The binder covered a patch of a bacterial polyhydroxyalkanoic acid synthase where two helical stretches met a short loop and its neighboring strand. Leucine, valine and aromatic side chains made much of this surface hydrophobic, with lysine and arginine adding positive charge. The binder was a nanobody of 118 residues, numbered here sequentially rather than by an antibody scheme. Every structure and every effect on binding was computed, and none was measured.

Target sequence: MNKPLTVTIPHQLGREEAKRRLVTGIGQARGYLETVASRIEEQWTGDRLDFHLVALAQAVSGRIDVLDDRVEMEVQLPWALGLLANKIKDRVQRQGTLMLEKKS

Starting nanobody: ELQLVESGGGLVQAGGSLTVSCAASGFTDDFLIMGWSRQAPGKERELVAYINPGGSIVYEDTVKGRFTISRDNAKNTLYLQMNSLKPEDTAMYYCARLVDDDLLRLYWGQGTQVTVSG

Structure prediction before any mutation:
């Protein structure tokens, strides 16, 4: 019924820079996320982000772990989003890769 | 003018059947999913059923076997056939459309009321 979606995005930035880029990128995405989701909550504990939101009237939760050489993401997808799992995974992978590869 | 307009709601006896419809207008992009959610008084909105362009369907467990989602591509209309209705199916039924674009925009209709007495 519920299958966790997992995404790993390698990087060569180091943990502190990768976290800074994620904080900025999530902030930039917030406005868009509010057009498709509600009750968006996020909380950082060190280098781990826990998040919760409602999309398509379904609760979605997950976490992002920032490591020295990669970012690991796990999302609990409810049954209703199962048809979208591959699309979501592909978009998260693409956006995360772009976010962590760009130079300022 | 992007619109989703539900219709077909009403009062029905327990054990009865009802079909609700959702007409979409103004949409130029393809969809990733179209579907139905419902909200009973005092409860949160819950997803009932949805379908993708390839025809794959997901139903919430309590409606599986009783409800059938379908669509008419030529009329850009989504249907939900509800059989063996129970009082707990009483809710406002909302149509949803998730647009297949880079923004993944989600649209809702204003809803149609289904009331099951019995």
């Amino acid at each position: 019924m519920n299958k966790p979606l997992t995404v790993t995005i390698p990087h060569q930035l180091g943990r502190e820079e990768a976290k800074r880029r994620l904080v900025t990128g999530i902030g930039q995405a917030r406005g868009y996320l509010e057009t498709v989701a509600s009750r968006i909550e996020e909380q950082w504990t060190g280098d781990r982000l826990d998040f919760h939101l409602v999309a398509l009237a379904q609760a979605v939760s997950g976490r992002i772990d920032v490591l020295d050489d990669r970012v690991e993401m796990e999302v609990q997808l409810p049954w209703a989003l199962g048809l979208l799992a591959n699309k979501i995974k592909d978009r998260v992978q693409r956006q995360g890769t772009l976010m962590l590869e760009k130079k300022s | 003018e992007l619109q989703l307009v539900e219709s077909g709601g009403g009062l029905v006896q327990a054990g009865g059947s009802l079909t609700v419809s959702c007409a979409a207008s103004g949409f130029t992009d393809d969809f990733l999913i179209m579907g139905w959610s419902r909200q009973a008084p005092g409860k949160e909105r819950e997803l009932v059923a949805y379908i993708n362009p390839g025809g794959s369907i997901v139903y919430e467990d309590t409606v599986k076997g009783r409800f059938t989602i379908s669509r008419d591509n030529a009329k850009n209309t989504l249907y939900l056939q509800m059989n063996s209705l129970k009082p707990e199916d009483t809710a406002m039924y909302y149509c949803a459309r998730l647009v297949d674009d880079d923004l993944l925009r989600l649209y809702w209709g204003q809803g149609t009321q289904v009331t099951v007495s019995g």

Initially, the nanobody's CDR1 placed L32 against target L84 and K87, and I33 against L56 and L84. In CDR2, Y50 and V58 met target A80 and W79, respectively. CDR3 laid its leucines across target Y32, V36, L56, L84 and R91, while its D100 formed salt bridges with K87 and R91. Each mutant was compared with the baseline, the best design up to that point.

The first mutant combined I to D at position 33 with D to N at position 102, and predicted affinity was about the same. In CDR1, D33 traded hydrophobic contact with target L56 and L84 for a salt bridge to K87. In CDR3, N102 gained a backbone hydrogen bond to target R91. The polar gains may have offset losses here and elsewhere, and the starting design remained the baseline.

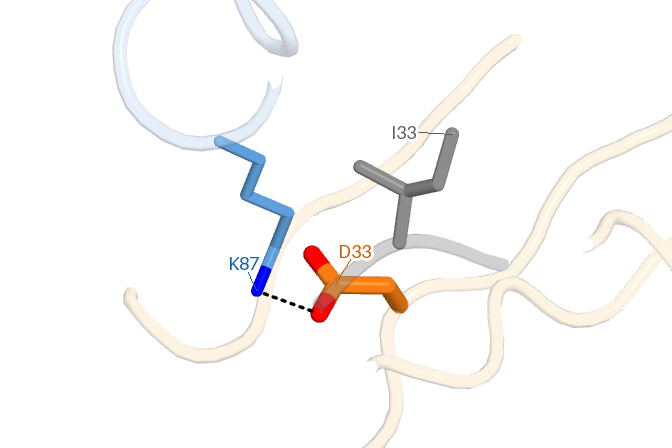
I to D at position 33 near target K87, with the old binder laid onto the new pose (old side chain gray, new one orange, target residues blue). Only one of the repeated predictions is pictured each time, with dashes for its possible hydrogen bonds; the text goes by what most predictions agree on, which may be fewer bonds.

With L to W at position 104, predicted affinity increased. The CDR3 leucine had rested against target R91, whereas tryptophan also reached K87 and I88. Its broad indole ring probably suited this helix because it could cover both the isoleucine and the hydrocarbon stems of the charged residues. This mutant became the baseline.

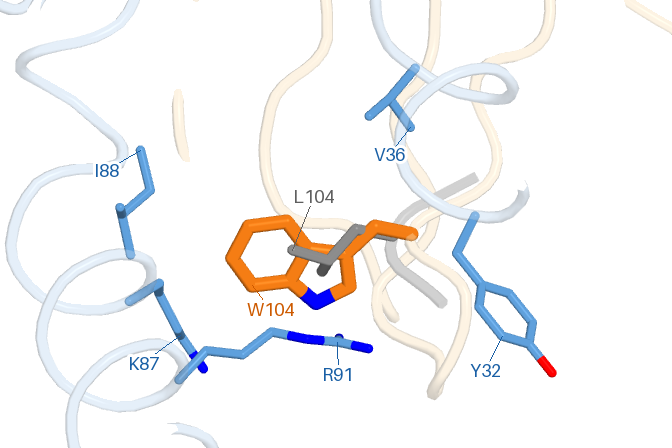
L to W at position 104, with target Y32, V36, K87, I88 and R91.

M to T at position 34 was expected to make little difference. Neither side chain at this CDR1 position maintained contact with the target. Binder D101 picked up a backbone hydrogen bond to target R91, with no evident benefit, and methionine stayed.

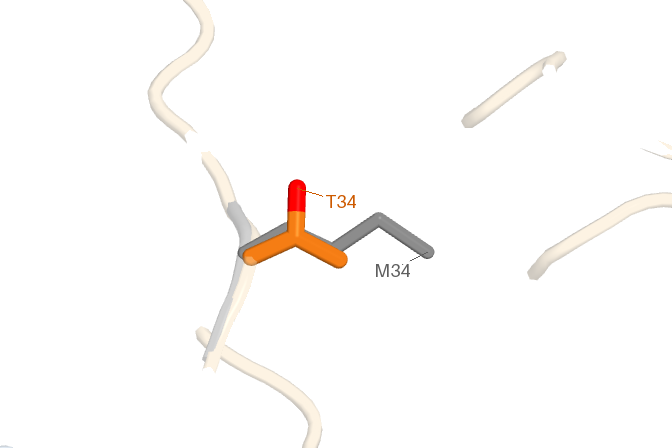
M to T at position 34, with no target residue close enough to draw.

Changing L to W at position 32 was expected to hurt. Leucine had fitted against target L84 and K87, but the mutant could not be placed reliably on the target. The larger ring may have crowded the helix, although there were no dependable contacts to confirm this. The substitution was dropped.

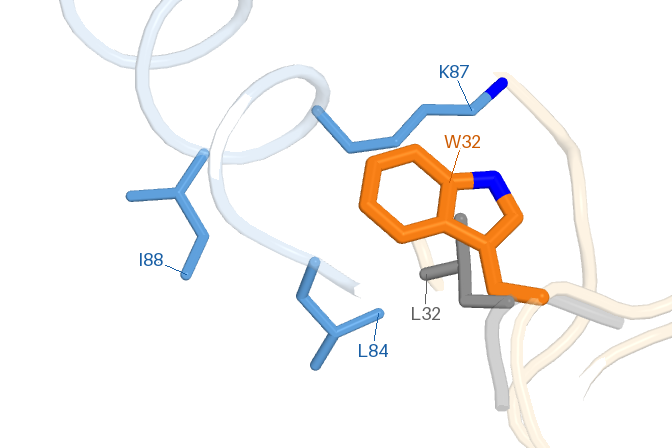
L to W at position 32, beside target L84, K87 and I88.

A charge reversal in CDR3, D to K at position 101, left predicted affinity essentially unchanged. Aspartate had only grazed target R91, and lysine found no lasting partner. Nearby contacts came and went, and binder D100 lost its salt bridge to target K87. Charge at position 101 seemed to matter little, and the baseline stood.

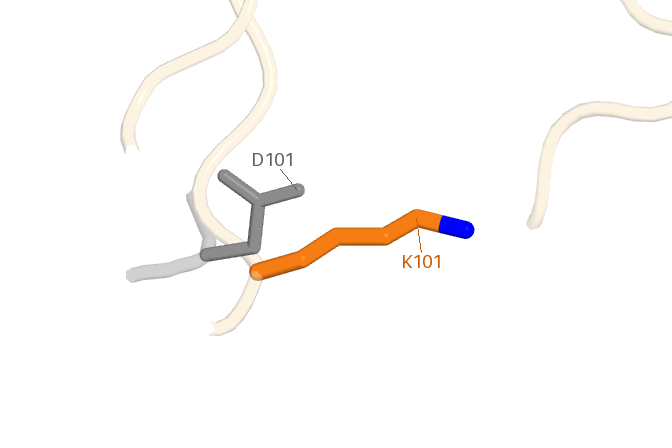
D to K at position 101, with no target residue within drawing range.

The next mutant carried I to L at position 51, S to T at position 56, Y to R at position 59 and L to W at position 98, and it was expected to be a stronger binder. In CDR3, L98 had scarcely reached target V36 and L84, while W98 pressed against both and against L56. In CDR2, T56 made firmer contact with target L83, whereas L51 and R59 stayed at the margins. Filling the hydrophobic space around position 98 was a plausible cause, though the combined change could not establish it. All four substitutions entered the baseline.

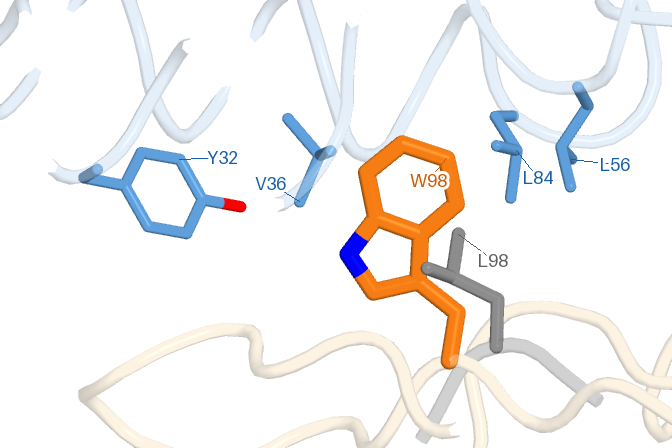
L to W at position 98, among target Y32, V36, L56 and L84.

Predicted affinity decreased with W to F at position 98. Phenylalanine retained contact with target L56 but lost V36 and L84. An aromatic ring alone was apparently insufficient, and spanning these residues seemed to require the reach of tryptophan, which was kept.

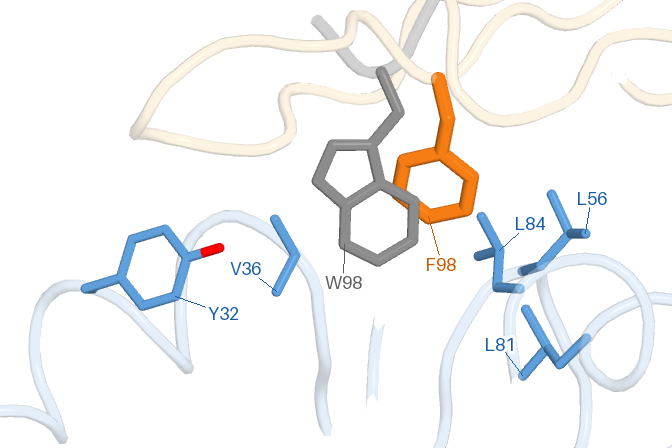
W to F at position 98, with target Y32, V36, L56, L81 and L84.

Together, Y to R at position 50, D to P at position 100, and L to D at positions 103 and 106 were expected to hurt badly. Binder Y50 and L106 had both leaned on target L56, and D100 had paired with K87. No trustworthy binding arrangement emerged for the mutant, which was discarded. Burying charges against leucine is costly and proline restricts a loop's shape, so several of the changes could have contributed.

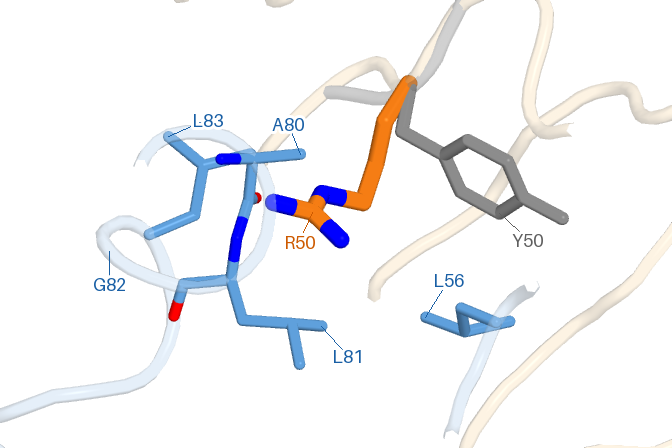
Y to R at position 50, with the mutant laid onto the earlier design's pose near target L56, A80, L81, G82 and L83.

After Y replaced W at position 104, predicted affinity was far lower. In this baseline, tryptophan lay against target Y32, K87, I88 and R91 and made a backbone hydrogen bond to Y32. Tyrosine held on to R91 alone. Its smaller ring and polar tip probably matched this surface poorly, and W104 was retained.

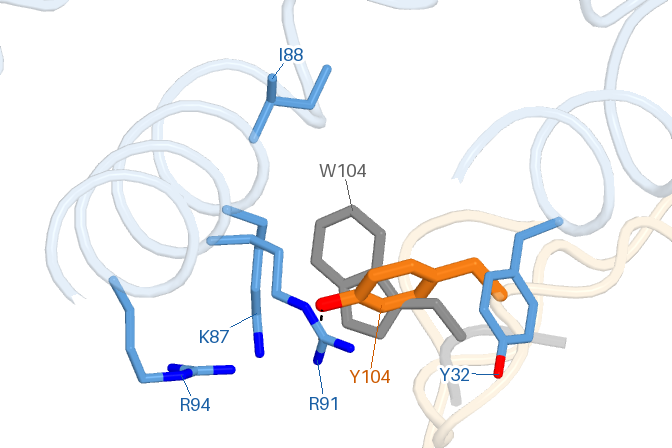
W to Y at position 104, with target Y32, K87, I88, R91 and R94.

A mutant with V to M at position 58, D to W at position 100, W to Y at position 104 and L to Y at position 106 was expected to be a much weaker binder. The original residues had reached across the site, from target W79 and L83 to K87, Y32 and L56, but the mutant's placement was too uncertain to interpret. Since Y104 alone had been very unfavorable, the other substitutions could not be judged individually. None was adopted.

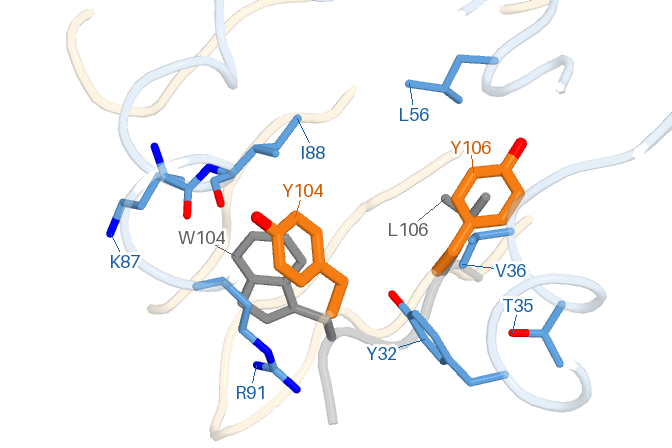
W to Y at position 104 and L to Y at position 106, laid onto the earlier design's pose with target Y32, T35, V36, L56, K87, I88 and R91.

W to S at position 104 lowered predicted affinity. Serine formed a hydrogen bond to target R91 and a backbone hydrogen bond to T35, but these apparently failed to replace the indole's packing, so the baseline held. The penalty was smaller than with tyrosine, which suggested that size alone did not govern this position.

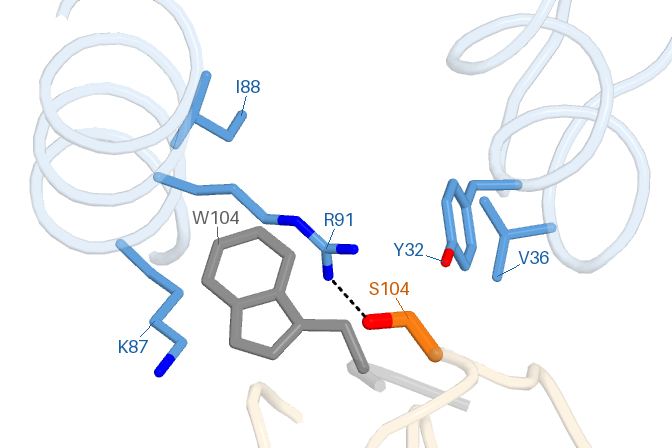
W to S at position 104, near target Y32, V36, K87, I88 and R91.

In CDR2, V to W at position 58 was expected to weaken binding. Valine had nestled against target W79, A80 and L83, whereas tryptophan met only A80. The compact, branched side chain probably fitted this part of the helix better, and it stayed. Here, added bulk had reduced the reach of the contact.

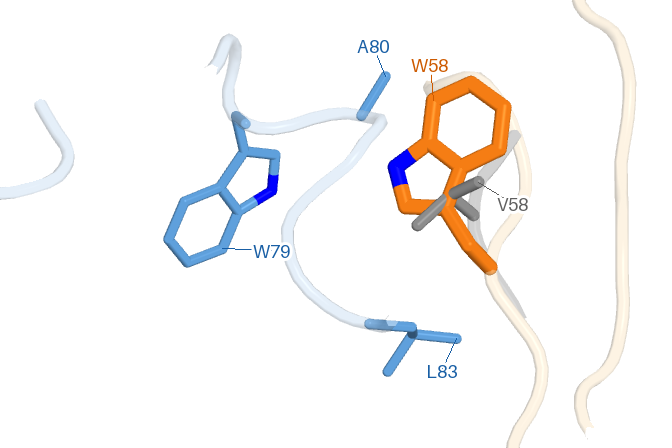
V to W at position 58, beside target W79, A80 and L83.

Pairing D to G at position 102 with L to I at position 103 increased predicted affinity greatly. G102 gave up a backbone hydrogen bond to target R91, while I103 settled against Y32 and T35, where leucine had made little contact. Binder W104 and L106 gained backbone hydrogen bonds to target T35, and W98 extended to A55. The gain came despite the loss of the salt bridge from binder D100 to target K87. Glycine's flexibility and isoleucine's shape may have let CDR3 reseat itself, though their effects were not separated. Both were carried forward.

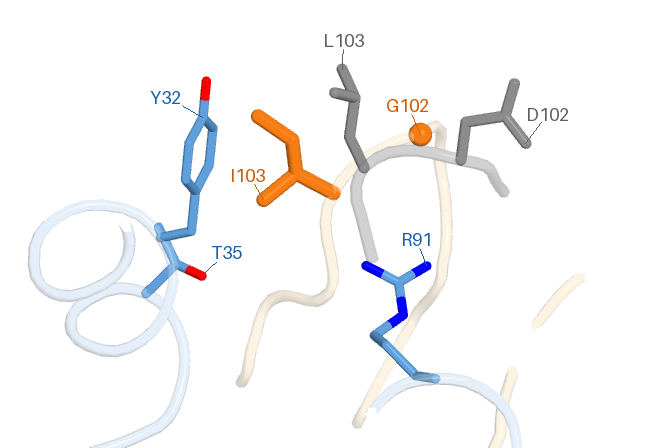
L to I at position 103 and D to G at position 102, with target Y32, T35 and R91.

Predicted affinity was much lower for the combination of Y to F at position 50, A to V at position 96, W to L at position 98 and I to N at position 103. W98 had spanned target V36, A55, L56, L81 and L84, of which leucine kept only L84. F50 lost the tyrosine's packing on target L56 and A80, N103 lost T35, and position 96 remained peripheral. This widespread loosening probably explained the decline, and the mutant was set aside.

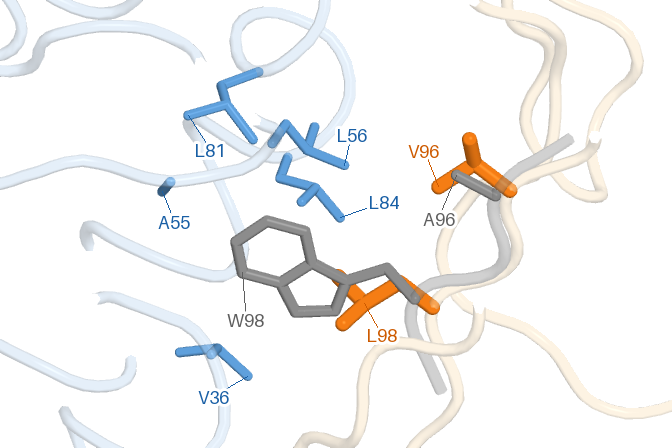
W to L at position 98 and A to V at position 96, with target V36, A55, L56, L81 and L84.

Restoring starting residues through L to I at position 51, T to S at position 56, and W to L at positions 98 and 104 was expected to hurt substantially. L98 again reached only target L84, and S56 merely brushed L83. L104 shifted toward target Y32 and V36, abandoning K87, I88 and R91. New hydrogen bonds to target Y32 apparently could not compensate, and the baseline was unchanged.

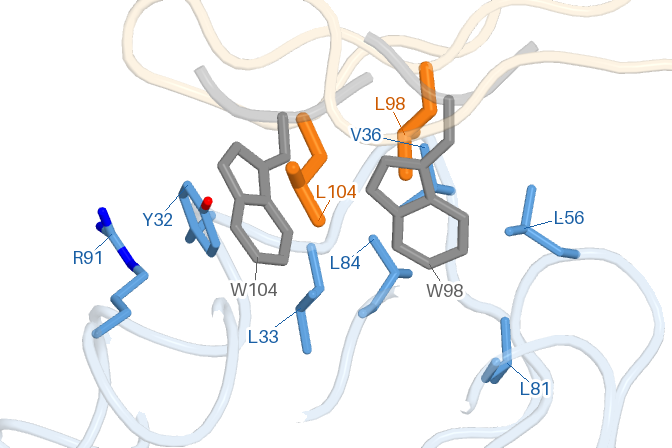
W to L at positions 104 and 98, with target Y32, L33, V36, L56, L81, L84 and R91.

On its own, W to L at position 104 sharply decreased predicted affinity. Leucine preserved the backbone hydrogen bond to target T35 but again exchanged K87, I88 and R91 for Y32 and V36. The main-chain bond between binder L106 and target T35 also disappeared. This isolated the value of W104, which was kept, and suggested that it also helped position the surrounding loop.

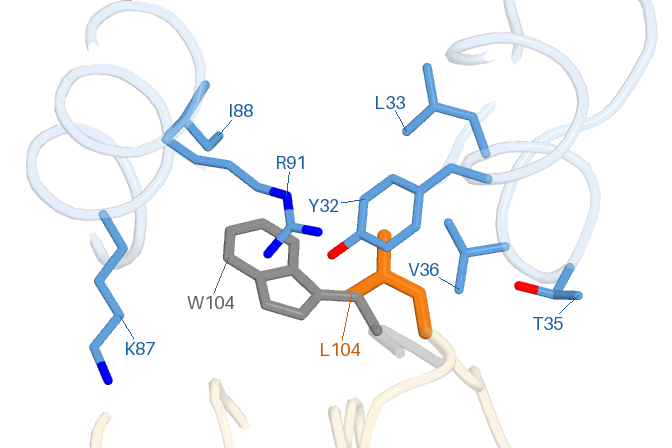
W to L at position 104, among target Y32, L33, T35, V36, K87, I88 and R91.

The mutant with L to F at position 32 and L to I at position 51 was expected to be a far weaker binder. Contacts at those positions did not explain it: F32 still met target L84 and K87, and I51 still skimmed L83. Elsewhere, binder Y50 lost target A80, I103 lost T35, and framework R45 lost its backbone hydrogen bond to Q58. The whole nanobody may have shifted, and neither substitution was kept.

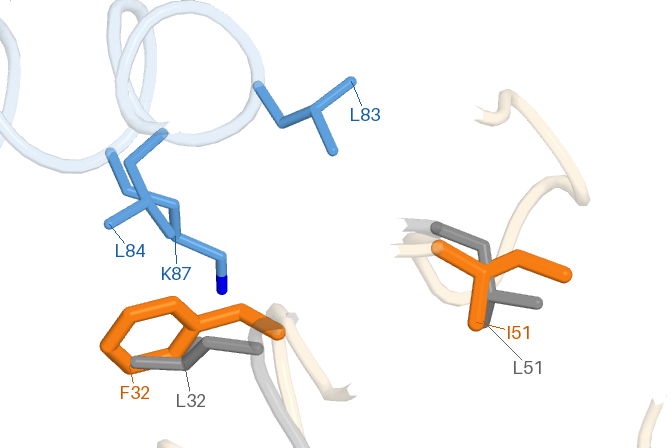
L to F at position 32 and L to I at position 51, with target L83, L84 and K87.

The best design overall therefore carried L51, T56, R59, W98, G102, I103 and W104. Its predicted affinity was far higher than that of the starting nanobody, and its interface was modelled with confidence.

Final nanobody: ELQLVESGGGLVQAGGSLTVSCAASGFTDDFLIMGWSRQAPGKERELVAYLNPGGTIVREDTVKGRFTISRDNAKNTLYLQMNSLKPEDTAMYYCARWVDDGIWRLYWGQGTQVTVSG

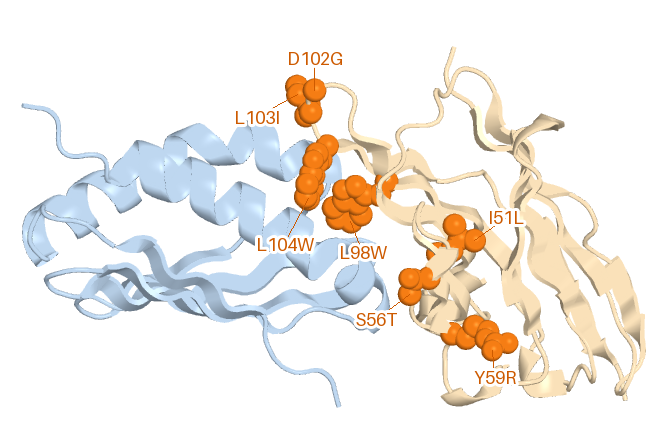
The whole final complex, with the target pale blue, the binder pale orange and side chains that differ from the start shown as orange spheres.

Against this target, the predictions favored closely fitted hydrophobic contact, anchored by two tryptophans in CDR3. Binder W98 spanned target V36, A55, L56, L81 and L84, while W104 covered K87, I88 and R91. Between them, the favored pairing was glycine at 102 with isoleucine at 103, accompanied by backbone hydrogen bonds from the loop to target T35. Binder positions 32 and 58 did better with leucine and valine than with tryptophan. Binder Y50 and L106 covered target L56, and binder T56 met target L83, although none of these was tested alone.

Charge appeared less important, since reversing it at binder position 101 changed little and the best design lacked the original salt bridges. The changes to avoid were shrinking either tryptophan, trading its packing for polar contacts, putting bulky rings at positions 32 or 58 and, more tentatively, placing charged side chains against target L56.